Mutating a nanobody against ribosomal protein eS17

The target was small ribosomal subunit protein eS17 from a Candidatus Lokiarchaeota archaeon.

Target sequence: MCGKVRTETIKKYANKIYETFSDKFNLDFENNKKVLKDYTIYNSKHFRNRIAGYITRILKTKMMQEKIDNQDTS

Starting nanobody, numbered sequentially along the chain: QVQLVESGGGLVQPGGSLRLSCAASGSTRLIASMGWYRQAPGEQRESVASMTDVGRTEYADSVKGRFTISRDNAKNTVALQMNSLKPEDTAVYYCHASVYRYYGYADYWGQGTQVTVSS

A model of the two together, with the target as the first chain:
Amino acid sequence: MCGKVRTETIKKYANKIYETFSDKFNLDFENNKKVLKDYTIYNSKHFRNRIAGYITRILKTKMMQEKIDNQDTS
Amino acid sequence: QVQLVESGGGLVQPGGSLRLSCAASGSTRLIASMGWYRQAPGEQRESVASMTDVGRTEYADSVKGRFTISRDNAKNTVALQMNSLKPEDTAVYYCHASVYRYYGYADYWGQGTQVTVSS
């Protein structure tokens, strides 16, 4: 039982959780771990941390794209 | 940095309709939610309607069934369709955006647009 299946599962759950709690996440990985611990019933710390990492990456990608767009418009 | 510009306010008779619009500009990719608050004279500003970046909406109980929030992604615009307006809806309506930050959220506000409902 390795990370390939868990990776696809992580993305699926992360997207569902993001739909419900997007306004509670930010770009801080530690905050996003705490949100998952406080608002979900997942007992696996490893599982929660992987979901938090994925959500943090979504938000950091938005930030990076914003910086690229600003460079292109100036 | 996000700038918000509201439009669409005005004077209307009870039972009438208005459509508010809010255009966002600047660093719009990090907007977590957009929506409207309103403030009547002598009252605290209250949430009216909001929509998250994934399309989830919330409404104040006092406006459910009468107001509808929608989004035009091509224009970075959020609209509030206000139907069956009542004198109690009279207020300055403020566009609001919540923006993702490293810590917490940044709040941005428009200058407000007056909605007056009177016979």
């Amino acid at each position: 039982m390795c990370g390939k299946v868990r990776t696809e599962t992580i993305k699926k759950y992360a997207n569902k959780i993001y739909e419900t709690f997007s306004d509670k996440f930010n770009l801080d990985f530690e905050n996003n771990k705490k949100v998952l611990k406080d608002y979900t019933i997942y007992n696996s710390k490893h599982f929660r941390n992987r979901i938090a990492g994925y959500i943090t990456r979504i938000l950091k990608t938005k930030m990076m794209q914003e910086k690229i767009d600003n460079q292109d418009t100036s | 940095q996000v700038q918000l510009v509201e439009s669409g306010g005005g004077l209307v008779q009870p039972g009438g309709s208005l459509r508010l619009s809010c255009a966002a500009s600047g660093s719009t990719r990090l907007i977590a939610s957009m929506g409207w608050y309103r403030q009547a004279p002598g009252e605290q500003r209250e949430s009216v309607a909001s929509m998250t970046d994934v399309g989830r909406t919330e409404y104040a109980d006092s406006v459910k069934g009468r107001f509808t929030i929608s989004r035009d992604n091509a224009k970075n615009t959020v609209a509030l369709q206000m139907n069956s307006l009542k004198p109690e809806d009279t207020a300055v309506y403020y566009c609001h955006a919540s923006v993702y930050r490293y810590y917490g959220y940044a709040d941005y506000w428009g200058q407000g647009t007056q909605v007056t409902v009177s016979s």

Nothing was measured in a lab; every structure and outcome here was a computed prediction.

The first mutant carried Val54Ala in CDR2, where the valine rested against the target's Tyr18 and Glu19. Here the mutation kept predicted binding about steady, and the starting design remained the running best. Alanine still touched Glu19, so the lost Tyr18 contact seemed to matter little.

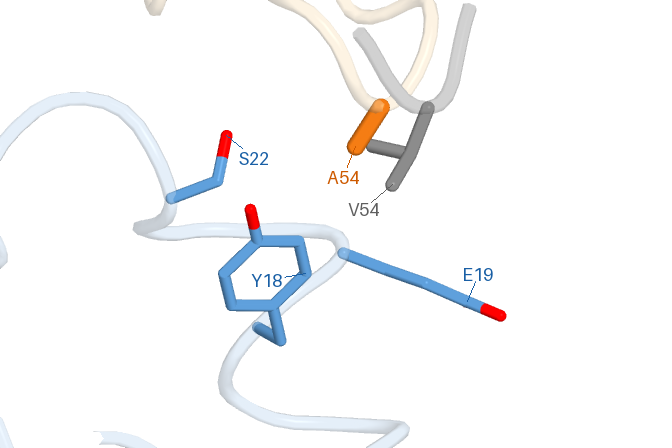
Val54Ala beside target Tyr18, Glu19 and Ser22, with the old side chain gray, the new one orange and target residues blue. These views use one predicted model apiece and draw its polar contacts as dashes; a bond that most other predictions lack is treated as absent in the text.

Next came Gly26Val/Tyr102Leu. Gly26 in CDR1 grazed target Glu66, while Tyr102 in CDR3 lay against target Leu27 and shared a backbone hydrogen bond with target Asp28. This mutant was predicted to bind less readily and was dropped. It had no reliable placement on the target. Losing either glycine's flexibility or the aromatic ring could have been responsible.

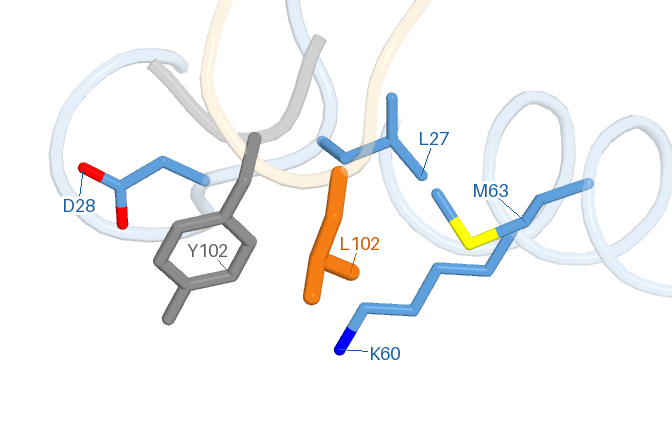
Tyr102Leu, overlaid on the earlier pose, near target Leu27, Asp28, Lys60 and Met63.

Arg56Ser/Tyr100Ser/Arg101Gln spanned CDR2 and CDR3. Arg56 hydrogen-bonded to the target's Thr20 backbone, and Arg101 paired backbones with its Leu27. Tyr100 hydrogen-bonded to target Tyr18 and the Ser22 backbone, and packed against Ser22, Phe25 and Leu59. In the prediction, the trio impaired binding and was discarded. No dependable pose emerged. Serine may have been too short at 56 or 100, though no mutation could be singled out.

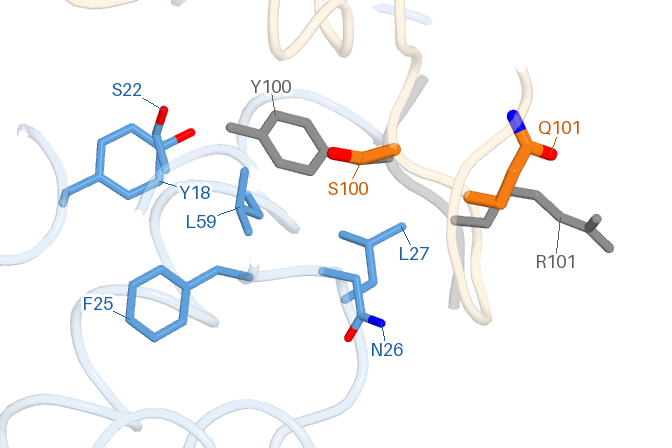
Tyr100Ser and Arg101Gln near target Tyr18, Ser22, Phe25, Leu27 and Leu59.

Tyr100Arg/Arg101Thr replaced the same tyrosine, nestled between target Tyr18 and Leu59, and its backbone-bonded neighbor. Predicted affinity improved, and this became the running best. Arg100 kept the bonds to Tyr18 and the Ser22 backbone, added one to the Phe25 backbone, and packed against Asn26 and Leu59. Thr101 only brushed target Asn26 and Leu27, while binder Arg29 gained a salt bridge to Glu66. Arginine's long stem and multiple hydrogen-bond donors plausibly suited a site offering both a hydrophobic surface and backbone carbonyls, although the two mutations were never separated.

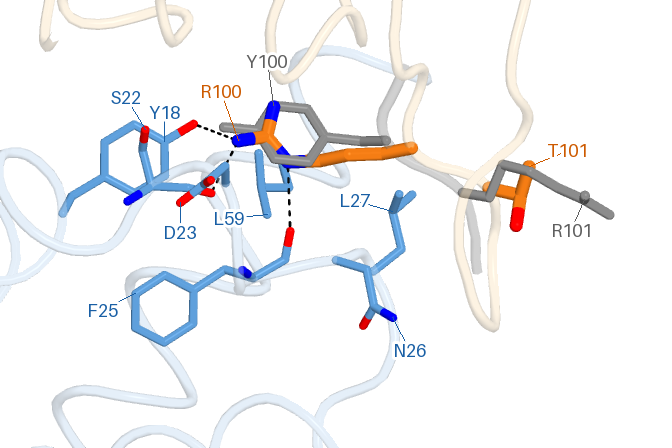
Tyr100Arg and Arg101Thr among target Tyr18, Ser22, Phe25, Asn26, Leu27 and Leu59.

Ala32Ser/Arg56Phe/Gly104Glu touched all three CDRs. Ala32 sat against target Asp23, Arg56 against Thr20, and Gly104 lightly against Asn26. The computed verdict was greatly reduced binding, and the set was rejected. The complex could not be modelled with confidence. Removing a positive charge and adding a negative one may have been unfavorable near the target's acidic Glu19 and Asp23.

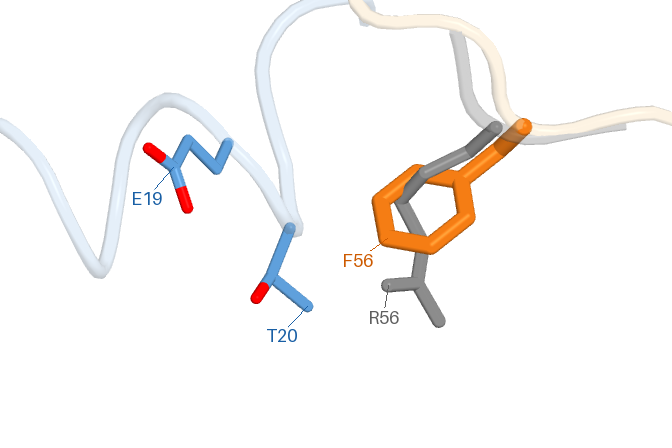
Arg56Phe beside target Glu19 and Thr20.

In Arg29Asn/Tyr102Phe, the original CDR1 arginine packed against target Gln65 and Glu66, bonded to Glu66 through its backbone, and formed salt bridges with Glu66 and Asp69. Tyr102 still met target Leu27 and Asp28. Here the pair lowered predicted binding sharply and was not kept. With no trustworthy pose, contacts could not explain the loss.

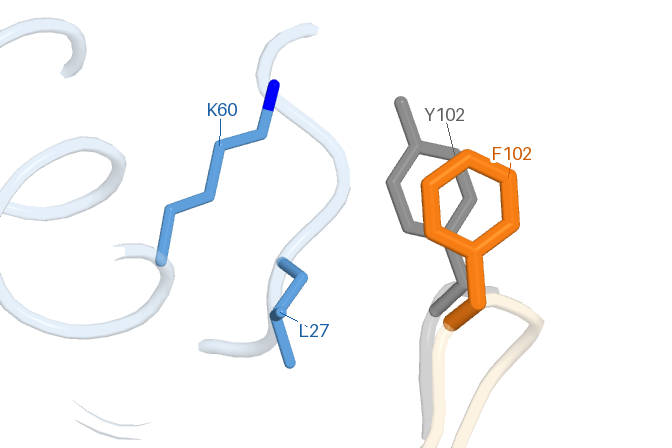
Tyr102Phe, overlaid on the earlier pose, near target Leu27 and Lys60.

Asp53Ser altered a CDR2 aspartate that hydrogen-bonded to target Tyr18 and Ser22 and also leaned on Tyr18. This mutant was expected to bind far less readily and was set aside. No convincing pose remained. As a lone mutation, it implicated position 53 directly: a short, neutral hydroxyl probably could not replace a carboxylate accepting bonds from the target's hydroxyls.

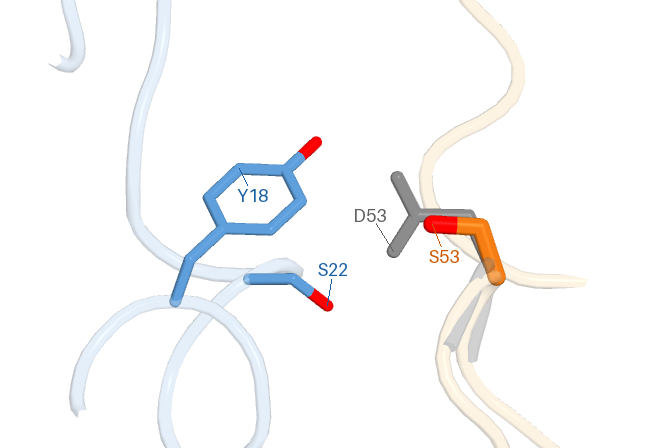
Asp53Ser beside target Tyr18 and Ser22.

Ser27Asp/Leu30Tyr changed CDR1, where Ser27 hydrogen-bonded to target Glu66 and Leu30 nestled against target Leu27, Lys62 and Met63. By the prediction, the pair badly impaired binding, so it was dropped. The binder's position became uncertain. Aspartate might have repelled Glu66, or tyrosine might have crowded the leucine's site.

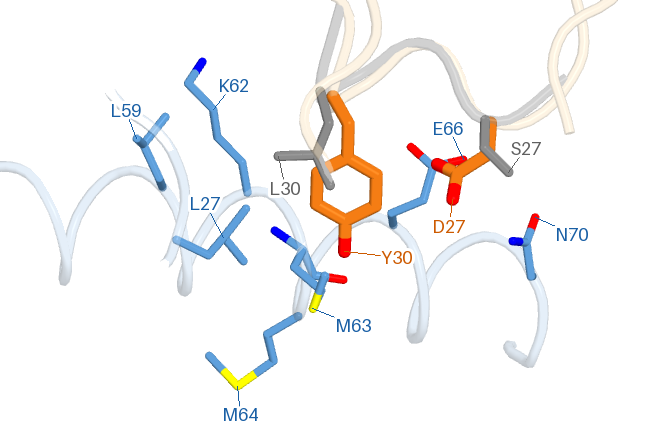
Ser27Asp and Leu30Tyr, overlaid on the earlier pose, near target Leu27, Lys62, Met63 and Glu66.

Ser27Val/Tyr102Phe removed hydroxyls from the serine bonded to target Glu66 and the tyrosine lying on target Leu27. Predicted affinity was roughly retained, and the running best stood. Val27 touched Glu66 without a hydrogen bond, and binder Arg29 lost its salt bridge there. Phe102 kept the backbone bond to Asp28 and packed against Met63. Both hydroxyls therefore looked dispensable, which cast suspicion on Arg29Asn in the earlier pair.

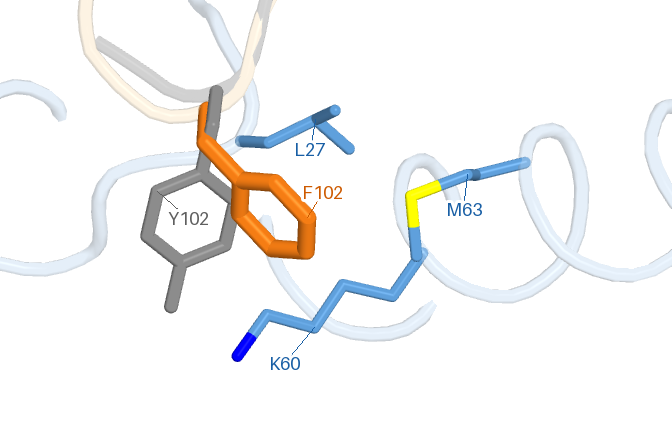
Tyr102Phe near target Leu27, Lys60 and Met63.

Leu30Tyr then appeared alone, replacing the leucine tucked against target Leu27, Lys62 and Met63. The modelled verdict was much weaker binding, and it was rejected. Again no reliable pose formed. This mutation sufficed for a large loss without Ser27Asp, probably because a bulky, polar-tipped ring fitted poorly into that mostly hydrophobic site.

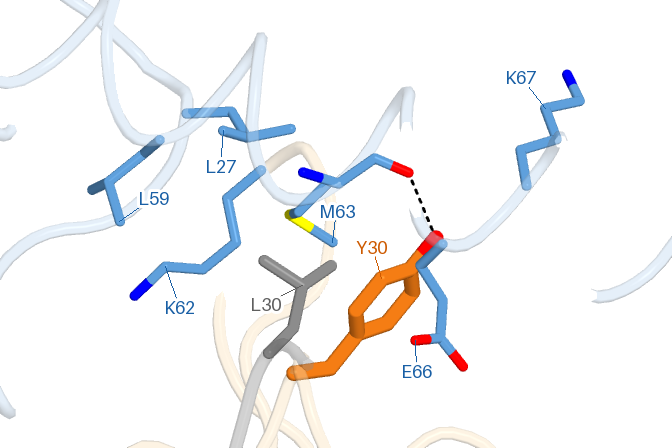
Leu30Tyr among target Leu27, Leu59, Lys62, Met63 and Glu66.

Ser27Gly removed the binder side chain that touched and hydrogen-bonded to target Glu66. Here predicted binding held about steady, leaving the running best in place. Glycine bonded to Glu66 through its backbone instead, further suggesting that the serine contributed little.

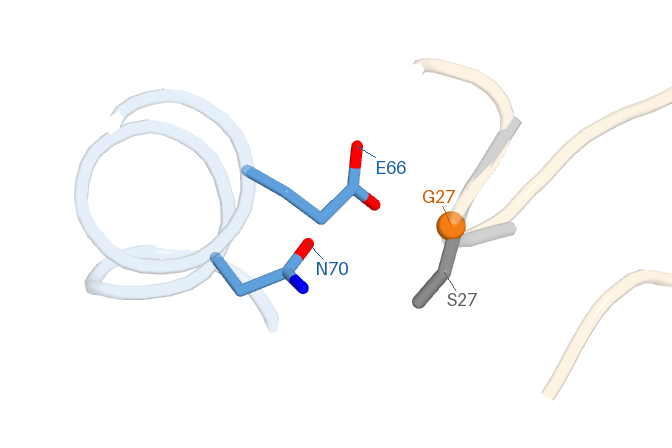
Ser27Gly near target Glu66 and Asn70.

Tyr105His changed a CDR3 residue that hydrogen-bonded to the target backbone at Asp23, Lys24 and Phe25 and rested against Asp23 and Asn26. This mutant was predicted to bind more readily and became the running best. Histidine kept the Asp23 and Phe25 bonds and packed against Lys24. Its smaller ring may have fitted better where this target helix ended. The contacts alone did not explain the gain, since Arg29's salt bridge to Glu66 and Tyr102's backbone bond to Asp28 both disappeared.

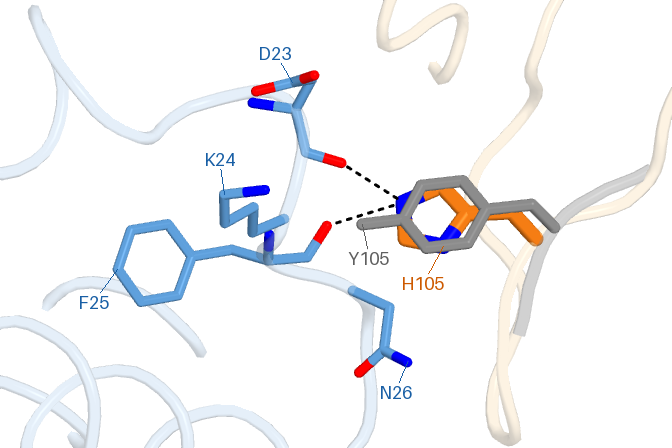
Tyr105His beside target Asp23, Lys24, Phe25 and Asn26.

Ser27Arg/Leu30Gly/Tyr102His replaced the serine against target Glu66, the leucine against target Leu27, Lys62 and Met63, and the tyrosine now against target Leu27 and Met63. In the model, these impaired binding and were discarded. Arg27 and Gly30 barely reached the target, and His102 lost Met63. Binder Asp53 gained a salt bridge to target Lys62, but Arg100 also came near that like charge. Lost hydrophobic packing was a likely cause, though no mutation was isolated.

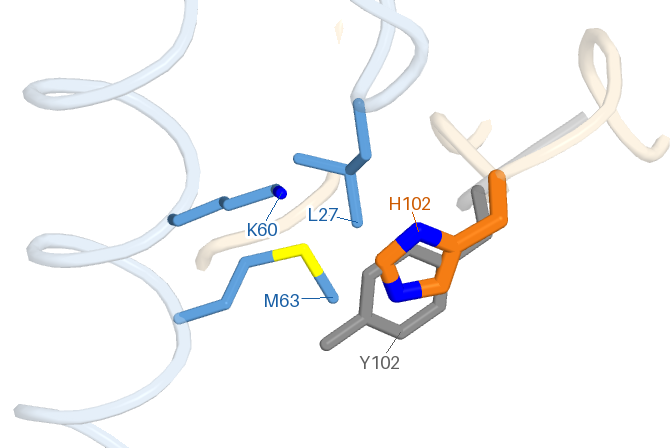
Tyr102His near target Leu27, Lys60 and Met63.

Arg100Gln replaced the arginine that bonded to target Tyr18 and the Ser22 and Phe25 backbone while packing against Asn26 and Leu59. Predicted affinity fell far below the running best, which stayed unchanged. Glutamine kept those hydrogen bonds and the Leu59 contact, losing Asn26, and binder Asp53 gained a salt bridge to Lys62. Such small contact changes hardly explained the drop. Glutamine may have lacked the bulk or charge to bond as strongly.

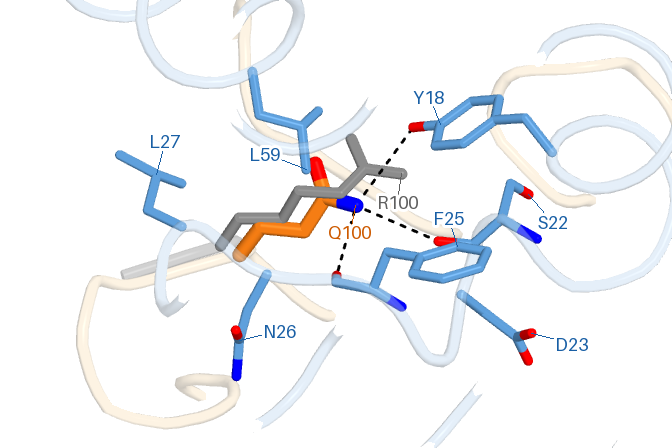
Arg100Gln among target Tyr18, Ser22, Phe25, Asn26 and Leu59.

Arg100Lys/Tyr102Phe replaced that same arginine and the tyrosine resting on target Leu27 and Met63. The computed verdict was reduced binding, and the pair was dropped. Phe102 kept both contacts. Lysine kept the backbone bonds but lost the one to Tyr18, and binder Ala32 and Thr52 left Asp23. Since Phe102 had been tolerated before, lysine was the likelier cause, suggesting that charge alone could not replace arginine's broad, flat tip.

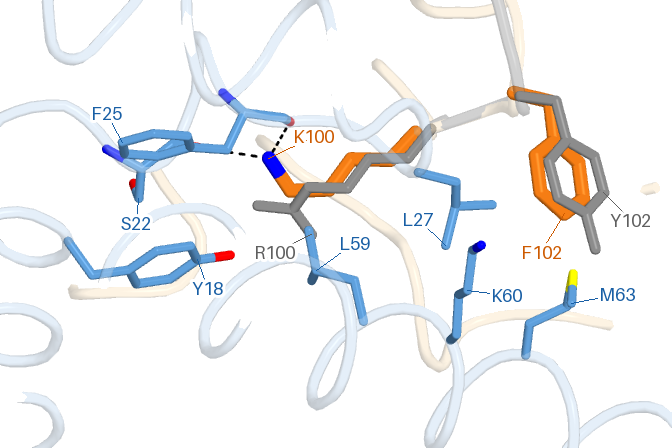
Arg100Lys and Tyr102Phe near target Tyr18, Ser22, Phe25, Leu27, Leu59 and Met63.

Arg29Ser/Ser33Thr/Val54Ala followed. Arg29 contacted target Gln65 and Glu66 and formed a salt bridge with Asp69. Ser33, also in CDR1, had no consistent partner, and Val54 touched target Tyr18, Glu19 and Ser22. Here the set raised predicted binding and became the running best. Ser29 gave up the salt bridge but bonded to Glu66 through both backbone and side chain, and packed against Lys62. Thr33 skimmed Asp23, while Ala54 kept Tyr18 and Glu19. Elsewhere, binder Leu30 traded Lys62 for Leu59, and Arg56 gained a salt bridge to Asp23 and a bond to the Thr20 backbone. The smaller residues may have let the loops settle better, but no single mutation could be credited.

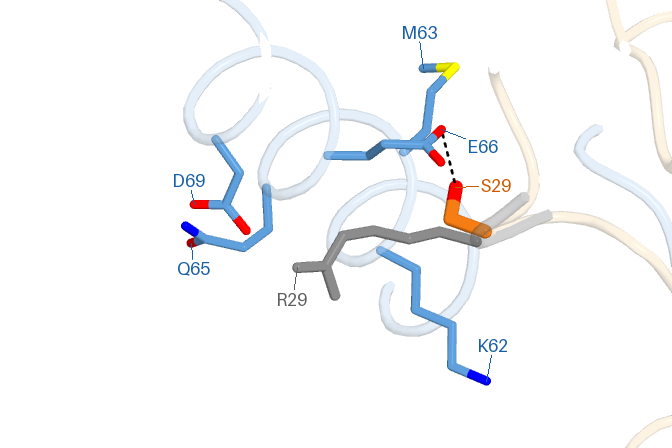
Arg29Ser near target Lys62, Met63, Gln65, Glu66 and Asp69.

Ser29Gly/Thr33Pro replaced the serine bonded to target Glu66 and the threonine skimming Asp23. This mutant was expected to bind far less readily and was rejected. Gly29 kept only its backbone bond, and Pro33 packed against Asp23. Binder Tyr102 and Tyr103 regained contact with Asp28, but Arg100 and His105 each lost a contact with Phe25, and Ala54 left Tyr18. Either the missing hydroxyl or proline's rigid backbone could have unsettled the fit.

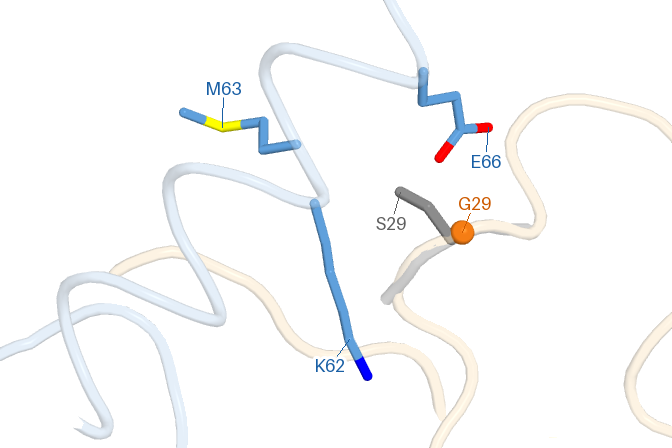
Ser29Gly near target Lys62, Met63 and Glu66.

The best design overall carried Arg29Ser/Ser33Thr/Val54Ala/Tyr100Arg/Arg101Thr/Tyr105His. It was predicted to bind far better than the start, with a confidently modelled interface.

Final nanobody: QVQLVESGGGLVQPGGSLRLSCAASGSTSLIATMGWYRQAPGEQRESVASMTDAGRTEYADSVKGRFTISRDNAKNTVALQMNSLKPEDTAVYYCHASVRTYYGHADYWGQGTQVTVSS

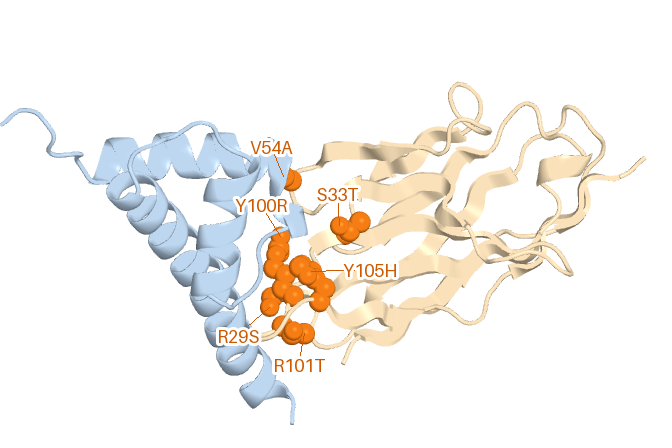
The final complex, with the target pale blue, the binder pale orange and side chains differing from the start as orange spheres.

The predictions favored hydrogen bonding around the target's Tyr18 to Phe25 stretch: an aspartate at binder position 53 for Tyr18 and Ser22, an arginine at 100 reaching Tyr18 and the backbone, and a histidine at 105 for the Asp23 and Phe25 backbone. Arg56 added a salt bridge to Asp23. The hydrophobic patch of target Leu27, Leu59 and Met63 appeared to suit leucine at binder position 30 and tyrosine or phenylalanine at 102. Serine at 29 served target Glu66, while binder positions 27 and 54 tolerated small substitutes. The clearest choices to avoid were Ser53, Tyr30 and Gln100. Lys100, Asn29, and Gly29 with Pro33 were also disfavored, though only seen in combinations.